Designing a minibinder for ribosomal protein bS6

The surface this binder covers is mostly a set of beta strands, where hydrophobic side chains lie among charged ones, together with an adjoining loop. It belongs to the small ribosomal subunit protein bS6 from Desulfobacter. The binder is a helical protein of 80 residues. All structures and outcomes described here are computed predictions, and none has been tested by experiment.

Target sequence: MRKYETVFISDSDMSDQAREELLERVRSIIERENGILLNVDEWGLKKLSYEIKKKLRGYYVCLTYGGTGALVTELERNFRLSDFIMKFMTILITEHVTEESLRQEAEEAKAAAQQAEESATKAEAVPQEAEVKKDQGDAEETSDKAEENADDQDDAQETESKKTSEPAEESKE

Starting binder: MSREELVEEARRFFGYVAFNFGPEYAEGVFDDVPRMSLSFLEKAAEGAKAIREANSDEELEAVRRTAEELREEWRRLFGQ

In silico complex, binder last:
């Protein structure tokens, strides 16, 4: 297997729901092609180094995953069909990885995300008194804990006073 | 950061640079990244972080110059 990273830019006007659906489709493709998703890193809205479809900004997402060239081909085929994808590129990170090393890395990433979630929950615990109830189904050694539970705002106190610059005078993309 | 992790970050750097500035910035270097010096790898890894955070033309240009510097170092070792 190989480790890949795919960077893609989506339309900044894409709704949150459409973005979630896109990411769910990405997860589905990786699973179907027997890949291992390691990380989804949303860099967010960024300035483009050049104009794409008359836009100077786009929403960057970086996917790190293990798989085969067939997975990459299928993923990129789906990106070419999407009206929301402005640009994408796949990077070969590591040529010779074992499934064991990839699964270990995925587990470490999941543990790090769980630890970050715990820290965010602790930061918010002041206003909420309901303790964490012990309600788990004894998932102590399984690798199936949902890894996305915390889309917390770890810093909601800081108002985002960043002004968007004036729009590029281009159409979207 | 381990050397293996630095190699991965260095490959990310050249991929991101190719993505933002054109494929010529990555041409030929990927296969040789693991053979580069620790200093090279550390500079490339800093470049990868810088391009993730870049949000202005000046920041993007600084990253492009770093890419050119590193490719010149690569060229000196593997000789056109």
């Amino acid at each position: 297997m190989r480790k890949y990273e795919t960077v893609f830019i989506s339309d900044s006007d894409m709704s949150d729901q459409a973005r979630e659906e896109l990411l769910e489709r990405v997860r589905s493709i990786i699973e179907r092609e027997n890949g291992i998703l390691l990380n989804v890193d949303e860099w967010g809205l960024k300035k483009l180094s050049y104009e794409i479809k008359k836009k100077l900004r786009g929403y960057y997402v970086c996917l790190t995953y293990g798989g085969t060239g067939a997975l990459v081909t299928e993923l990129e085929r789906n990106f070419r069909l999407s009206d929301f994808i402005m640009k994408f590129m796949t990077i070969l990170i590591t040529e010779h990885v074992t499934e064991e090393s990839l699964r270990q890395e995925a587990e470490e990433a999941k543990a790090a995300a769980q630890q970050a979630e715990e820290s965010a929950t602790k930061a918010e615990a002041v206003p909420q008194e309901a303790e964490v109830k012990k309600d788990q189904g004894d998932a102590e050694e399984t690798s199936d804990k949902a890894e996305e539970n915390a889309d917390d705002q770890d810093d909601a106190q800081e108002t985002e006073s960043k002004k968007t610059s004036e729009p590029a005078e281009e159409s979207k993309e | 950061m381990s050397r293996e992790e630095l190699v991965e970050e260095a490959r990310r750097f050249f991929g991101y640079v190719a993505f933002n500035f054109g494929p010529e910035y990555a041409e030929g270097v990927f296969d040789d990244v693991p053979r580069m010096s620790l200093s090279f790898l550390e500079k490339a890894a800093e470049g990868a972080k810088a391009i993730r955070e870049a949000n202005s033309d000046e920041e993007l240009e600084a990253v492009r110059r770093t890419a050119e510097e590193l490719r010149e170092e690569w060229r000196r070792l593997f000789g056109q």

Every mutation is in the binder, and each variant is built on the best design so far and compared with it.

What happens when E8K reverses a charge in the binder's first helix? Predicted affinity decreases. The glutamate forms a salt bridge with the target's K3, hydrogen bonds to its T94 and rests against its I93. Lysine keeps only the I93 contact, and the binder's nearby R11 also loses its hydrogen bond to the I93 backbone. A positive side chain cannot pair with K3, which probably contributes to the loss. E8 stays.

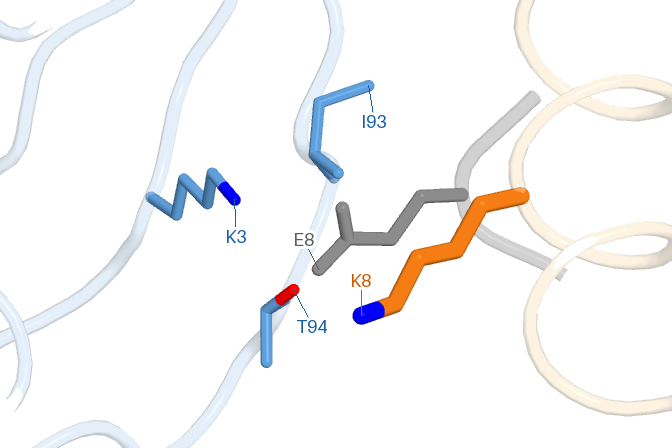
E8K, with the old side chain in gray, the new one in orange and the target's K3, I93 and T94 in blue. Dashes in these pictures mark polar contacts in a single prediction; the description keeps to bonds found in a majority of the models.

How does the binder fare when R11H and R12V replace two neighboring arginines in that helix? The predicted loss is large. Both arginines lie against the target's I93, with R11 bonding to its backbone and R12 forming a salt bridge with the target's E5. The variant cannot be placed reliably on the target, so its contacts are unknown. The shorter side chains plausibly cannot make those polar links, but neither mutation can be blamed alone. Both are dropped.

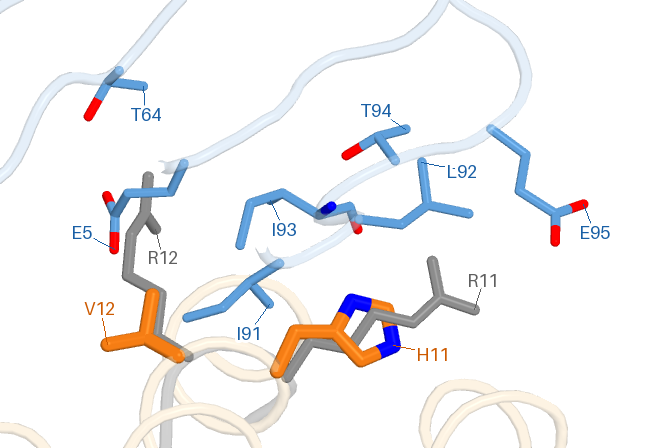
R11H and R12V, with the variant laid onto the earlier design's pose, near target residues including E5, I93 and T94.

What does L60Y, in the fourth helix, do? Predicted affinity increases greatly. Leucine touches only the target's S49, whereas tyrosine lies along K47, L48 and S49 and hydrogen bonds to the K47 backbone. The binder's N20 also gains a hydrogen bond to S49. A broad ring with a polar tip seems well suited to a stretch that offers both a surface to cover and an accessible backbone. This becomes the best design so far.

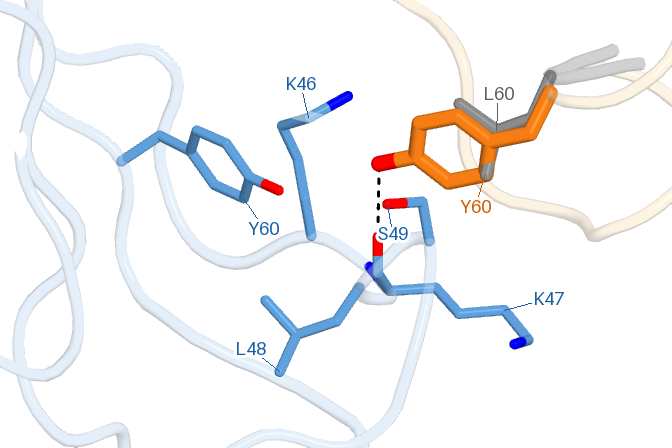
The binder's L60Y, shown with the target's K46, K47, L48, S49 and its own Y60.

Does E72A, further along the fourth helix, make a difference? Predicted affinity is essentially unchanged. Neither glutamate nor alanine makes a lasting contact with the target here, so the interface has little to gain or lose. The mutation is not kept.

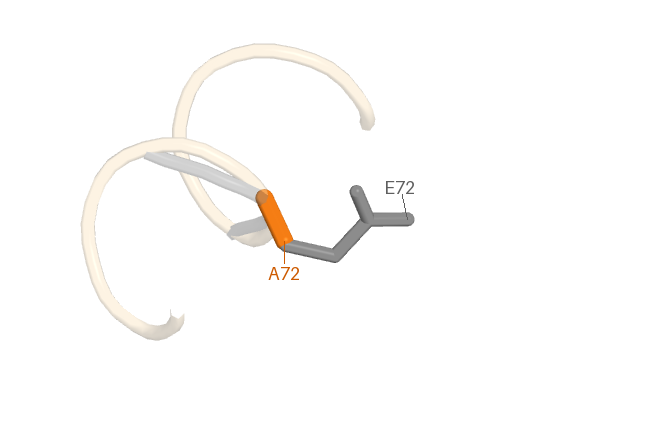
E72A, with the old binder laid onto the new pose and no target residue close enough to be drawn.

What comes of combining F30M in the second helix with E42R in the third? Together they give a predicted gain. Phenylalanine sits against the target's I91, which methionine only grazes, and binder position 42 has no persistent target contact before or after. These contacts do not explain the gain, and neither mutation is tested alone. Both are carried forward alongside L60Y.

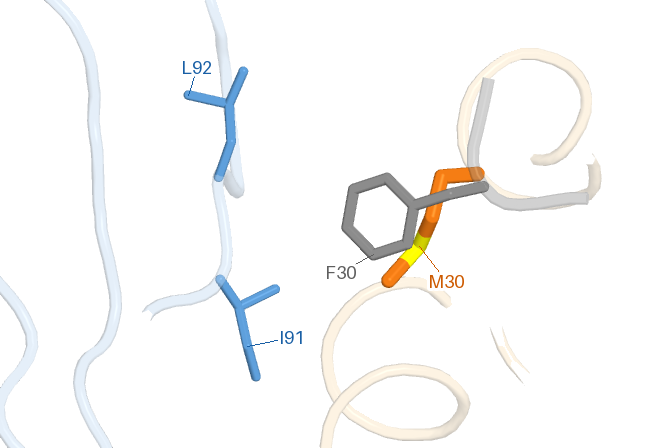
F30M beside the target's I91 and L92.

Suppose R11W puts a large aromatic ring in the first helix: what follows? Predicted affinity decreases. Tryptophan still leans on the target's I93 but lacks arginine's hydrogen bond to that residue's backbone, and the binder's E8 no longer fits closely against the target's K3. Covering I93 is apparently only part of the job at this position. R11 stays.

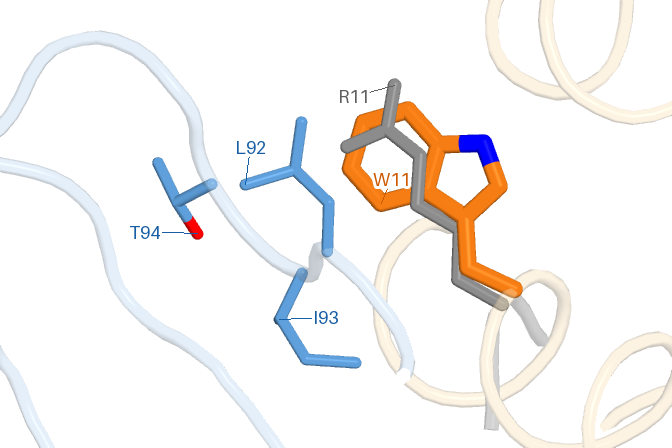
R11W beside the target's L92, I93 and T94.

How about N55Y, in the loop between the third and fourth helices? The result is a predicted loss. Asparagine hydrogen bonds to the backbone of the target's K47, while tyrosine merely brushes K47 and R57. Other contacts loosen too: the binder's N20 loses a hydrogen bond and close contact with the target's S49, and the binder's Y60 no longer rests on K47. A compact amide probably fits this backbone better than a bulky ring, and N55 is retained.

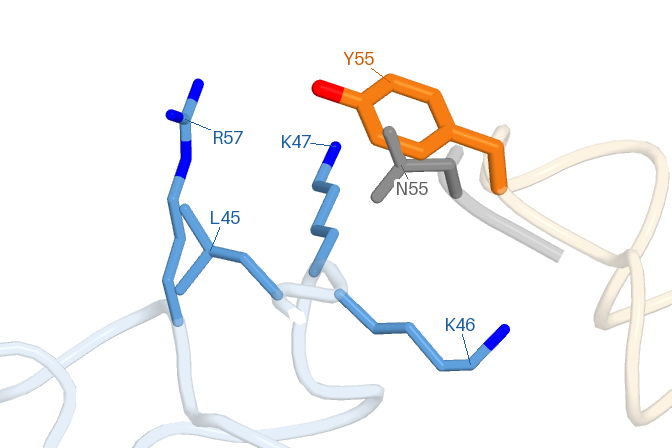
N55Y with the target's L45, K46, K47 and R57.

What if F19W enlarges an aromatic side chain in the first helix? Predicted affinity holds about level. Either residue contacts the target's V7, I9, Y60, K87, F88 and M89 and makes a backbone hydrogen bond to K87. Nearby, the binder's Y16 trades contact with V7 for M89, and its N20 loses hydrogen bonds to the target's S49 and Y60. This largely hydrophobic patch appears to accept either ring, with no net reward for the bigger one. F19 remains.

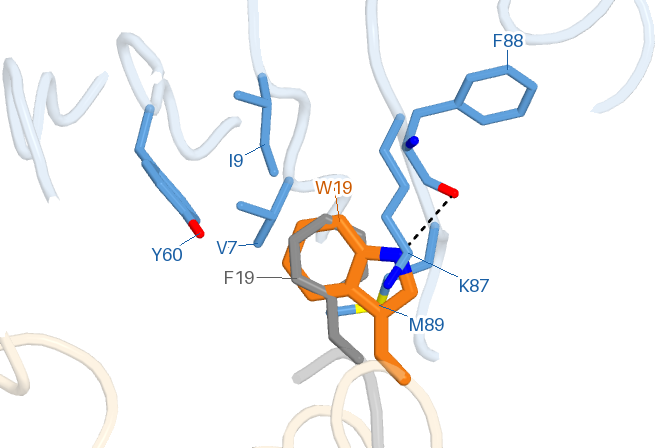
F19W among the target's V7, I9, Y60, K87, F88 and M89.

What is the effect of R12K in the first helix together with A54E in the loop after the third? Predicted affinity decreases sharply. The mutated positions do not show why: lysine keeps the salt bridge to the target's E5 and the contact with I93, and glutamate keeps the backbone hydrogen bond to the target's K46. Elsewhere, the binder's R52 loses its backbone bond to K46 and its N20 loosens from the target's S49, although its N55 gains contact with K46. Those indirect losses may matter, but they cannot be assigned to either mutation. Neither is kept.

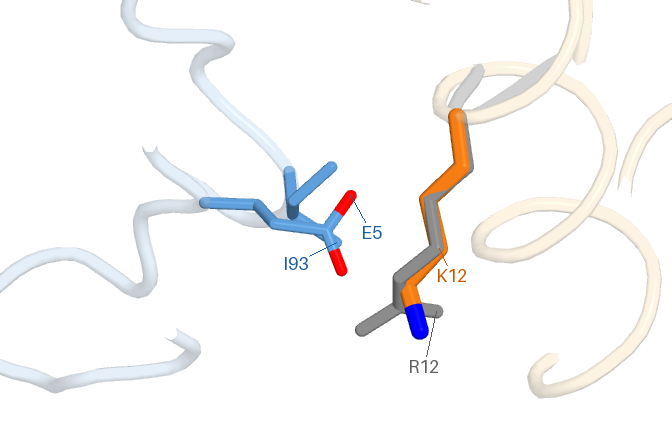
R12K with the target's E5 and I93, the old binder laid onto the new pose.

How does the design respond to E53L, at the end of the third helix? There is no appreciable change in predicted affinity. Glutamate and leucine both only skim the target's K46, which suggests a peripheral position. The binder's R52 gains a salt bridge with the target's D41 without evident benefit, and E53 stays.

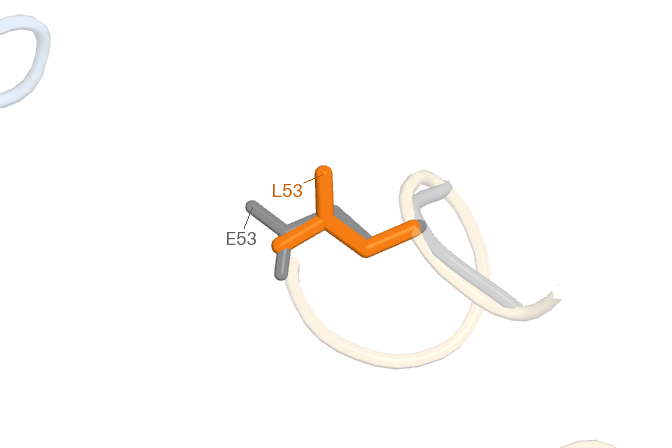
E53L, with no target residue near enough to be drawn.

What happens when Y60T puts a small polar side chain in the binder's fourth helix? It brings a predicted loss. In the best design so far, this tyrosine covers the target's K47, L48 and S49 and hydrogen bonds to K46 and the K47 backbone. Threonine scarcely reaches S49. The binder's N20 also loosens from S49 and its I51 loses a backbone bond to K46, although its R52 pairs with the target's D41. A hydroxyl seems of little use here without the ring's reach, so tyrosine is kept.

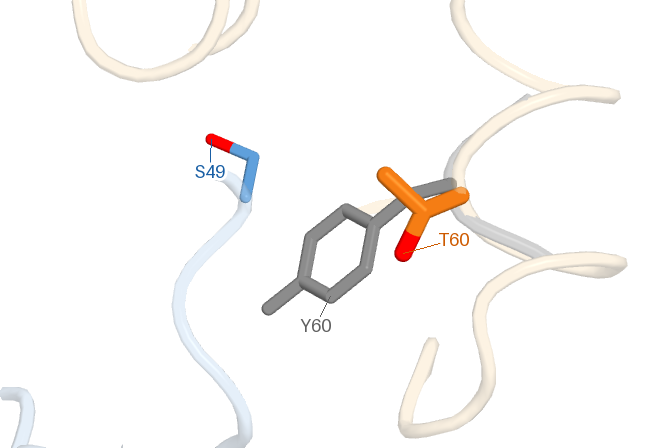
The binder's Y60T near the target's S49, with the old binder laid onto the new pose.

And if N20M in the first helix is paired with Y60L in the fourth? Predicted affinity decreases. Methionine keeps the backbone hydrogen bond to the target's S49 and touches the target's Y60, but gives up asparagine's side-chain bonds to both. Leucine at binder position 60 makes only glancing contact with the target's K47. New contacts from the binder's F21 and I51, to the target's S49 and W43 respectively, apparently do not compensate. Both mutations remove hydrogen bonds, so either could contribute, and both are set aside.

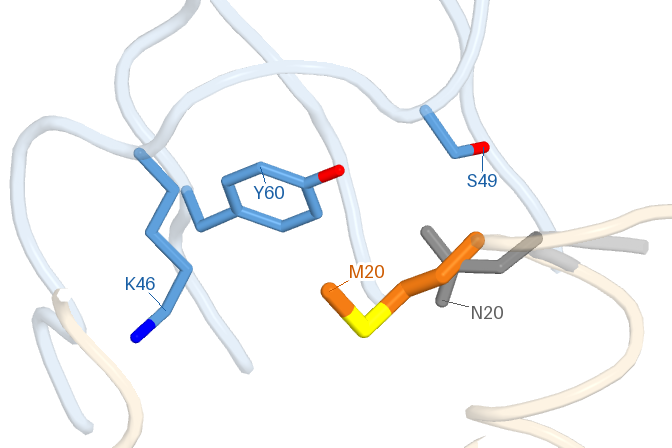
N20M with the target's K46, S49 and Y60.

What does a hydrophobic side chain do in the first helix, as in E8L? It causes a large predicted loss. Leucine keeps the contact with the target's I93 but loses the salt bridge to K3 and the hydrogen bond to T94. Since neutral leucine and positive lysine both fall short, the likely common cause is the absence of glutamate's polar links, more than charge repulsion. E8 is retained.

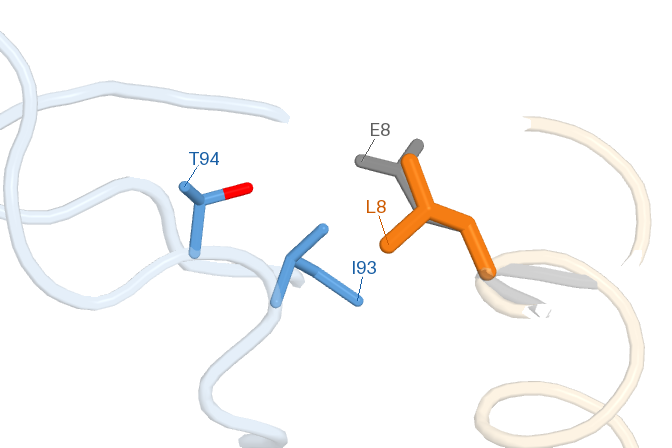
E8L with the target's I93 and T94, the old binder laid onto the new pose.

Does it matter if S56Q lengthens a side chain in the loop before the fourth helix? Predicted affinity stays much the same. Serine lies at the fringe of the target's K47, and glutamine makes no firmer contact despite its length. The mutation is left out.

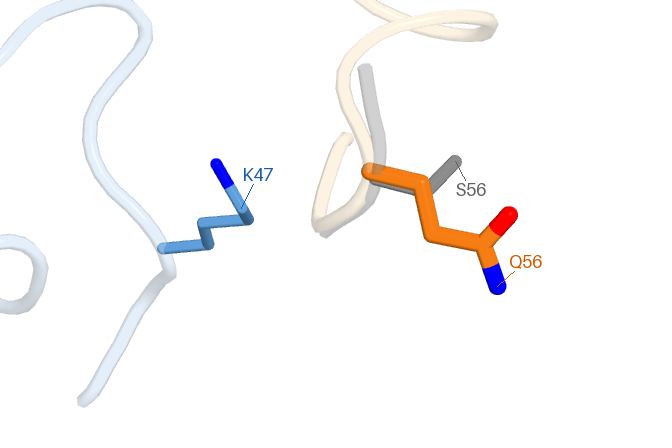
S56Q beside the target's K47.

What about Y16R, which exchanges a ring for a positive charge in the first helix? Predicted affinity increases. Tyrosine hydrogen bonds to the target's E5 and lies against E5, V7, W43 and I91. Arginine covers less, keeping W43, but forms a salt bridge with E5. The binder's R12 also gains a hydrogen bond to the target's T64, and its R52 a salt bridge with D41. That last pairing also appears in variants with no gain, so the added charge pairing at E5 is the likelier explanation. Y16R is carried forward.

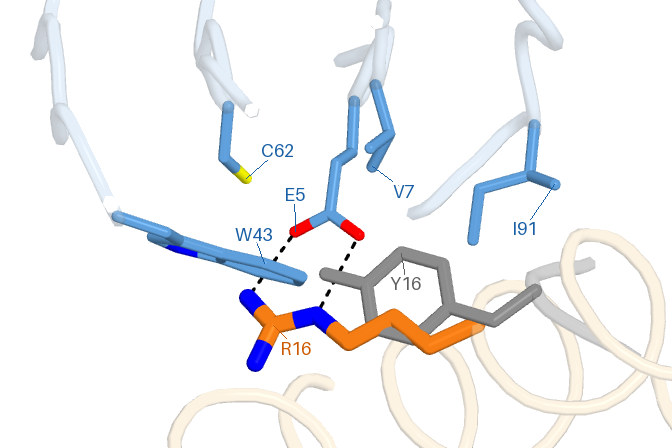
Y16R with the target's E5, V7, W43, C62 and I91.

How does R11W fare now that the binder carries R16? Once again there is a predicted loss. Tryptophan touches the target's I93 without bonding to its backbone. This time the binder also shifts on the target, with its R12 losing contact with I93 and its A18 with M89. The same outcome in two backgrounds supports the idea that arginine's hydrogen bond matters, and R11 stays.

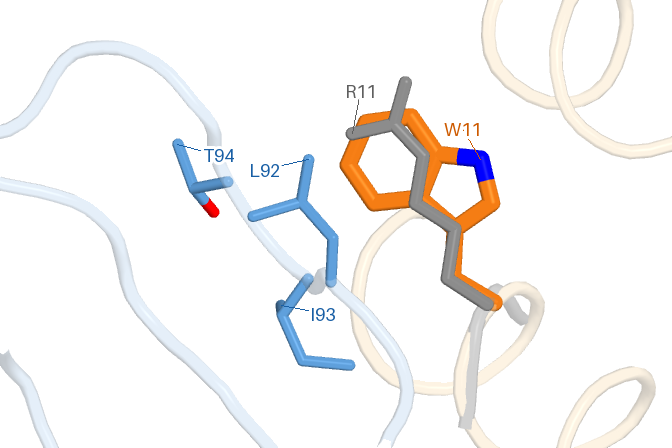
R11W with the target's L92, I93 and T94.

The best design overall carries Y16R, F30M, E42R and L60Y. Its predicted affinity is far higher than that of the starting binder, and its interface is modelled with confidence.

Final binder: MSREELVEEARRFFGRVAFNFGPEYAEGVMDDVPRMSLSFLRKAAEGAKAIREANSDEEYEAVRRTAEELREEWRRLFGQ

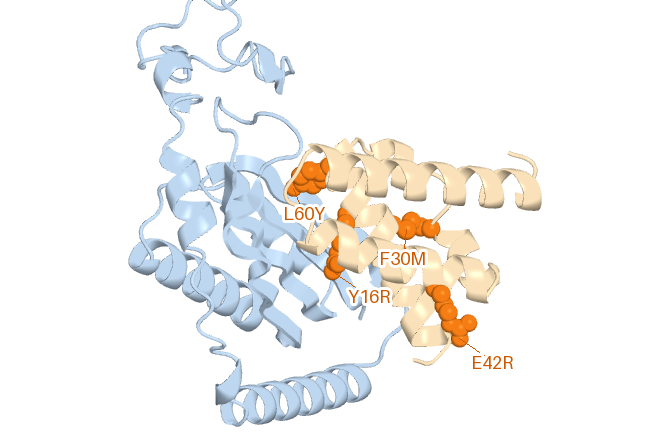
The whole final complex, with the target in pale blue, the binder in pale orange and the side chains that differ from the start as orange spheres.

Against this target, the predictions favor a first helix whose charged residues meet specific partners: glutamate at binder position 8 for the target's K3 and T94, arginine at 11 for the I93 backbone, and arginines at 12 and 16 for E5, though position 12 is never varied alone. Binder position 19 covers the hydrophobic patch around the target's V7, I9 and M89 about equally well with phenylalanine or tryptophan.

Along the target's K46 to S49, the predictions favor hydrogen bonding, with tyrosine at binder position 60, asparagine at 55 and probably asparagine at 20. The modelled interface there also includes backbone bonds from the binder's I51, R52 and A54 to K46, and a salt bridge from its D57 to K47. The substitutions tried at binder positions 53, 56 and 72 make little difference. The predictions argue against removing the acid at 8, placing bulky rings at 11 or 55, shrinking the side chain at 60, or combining R11H with R12V or R12K with A54E.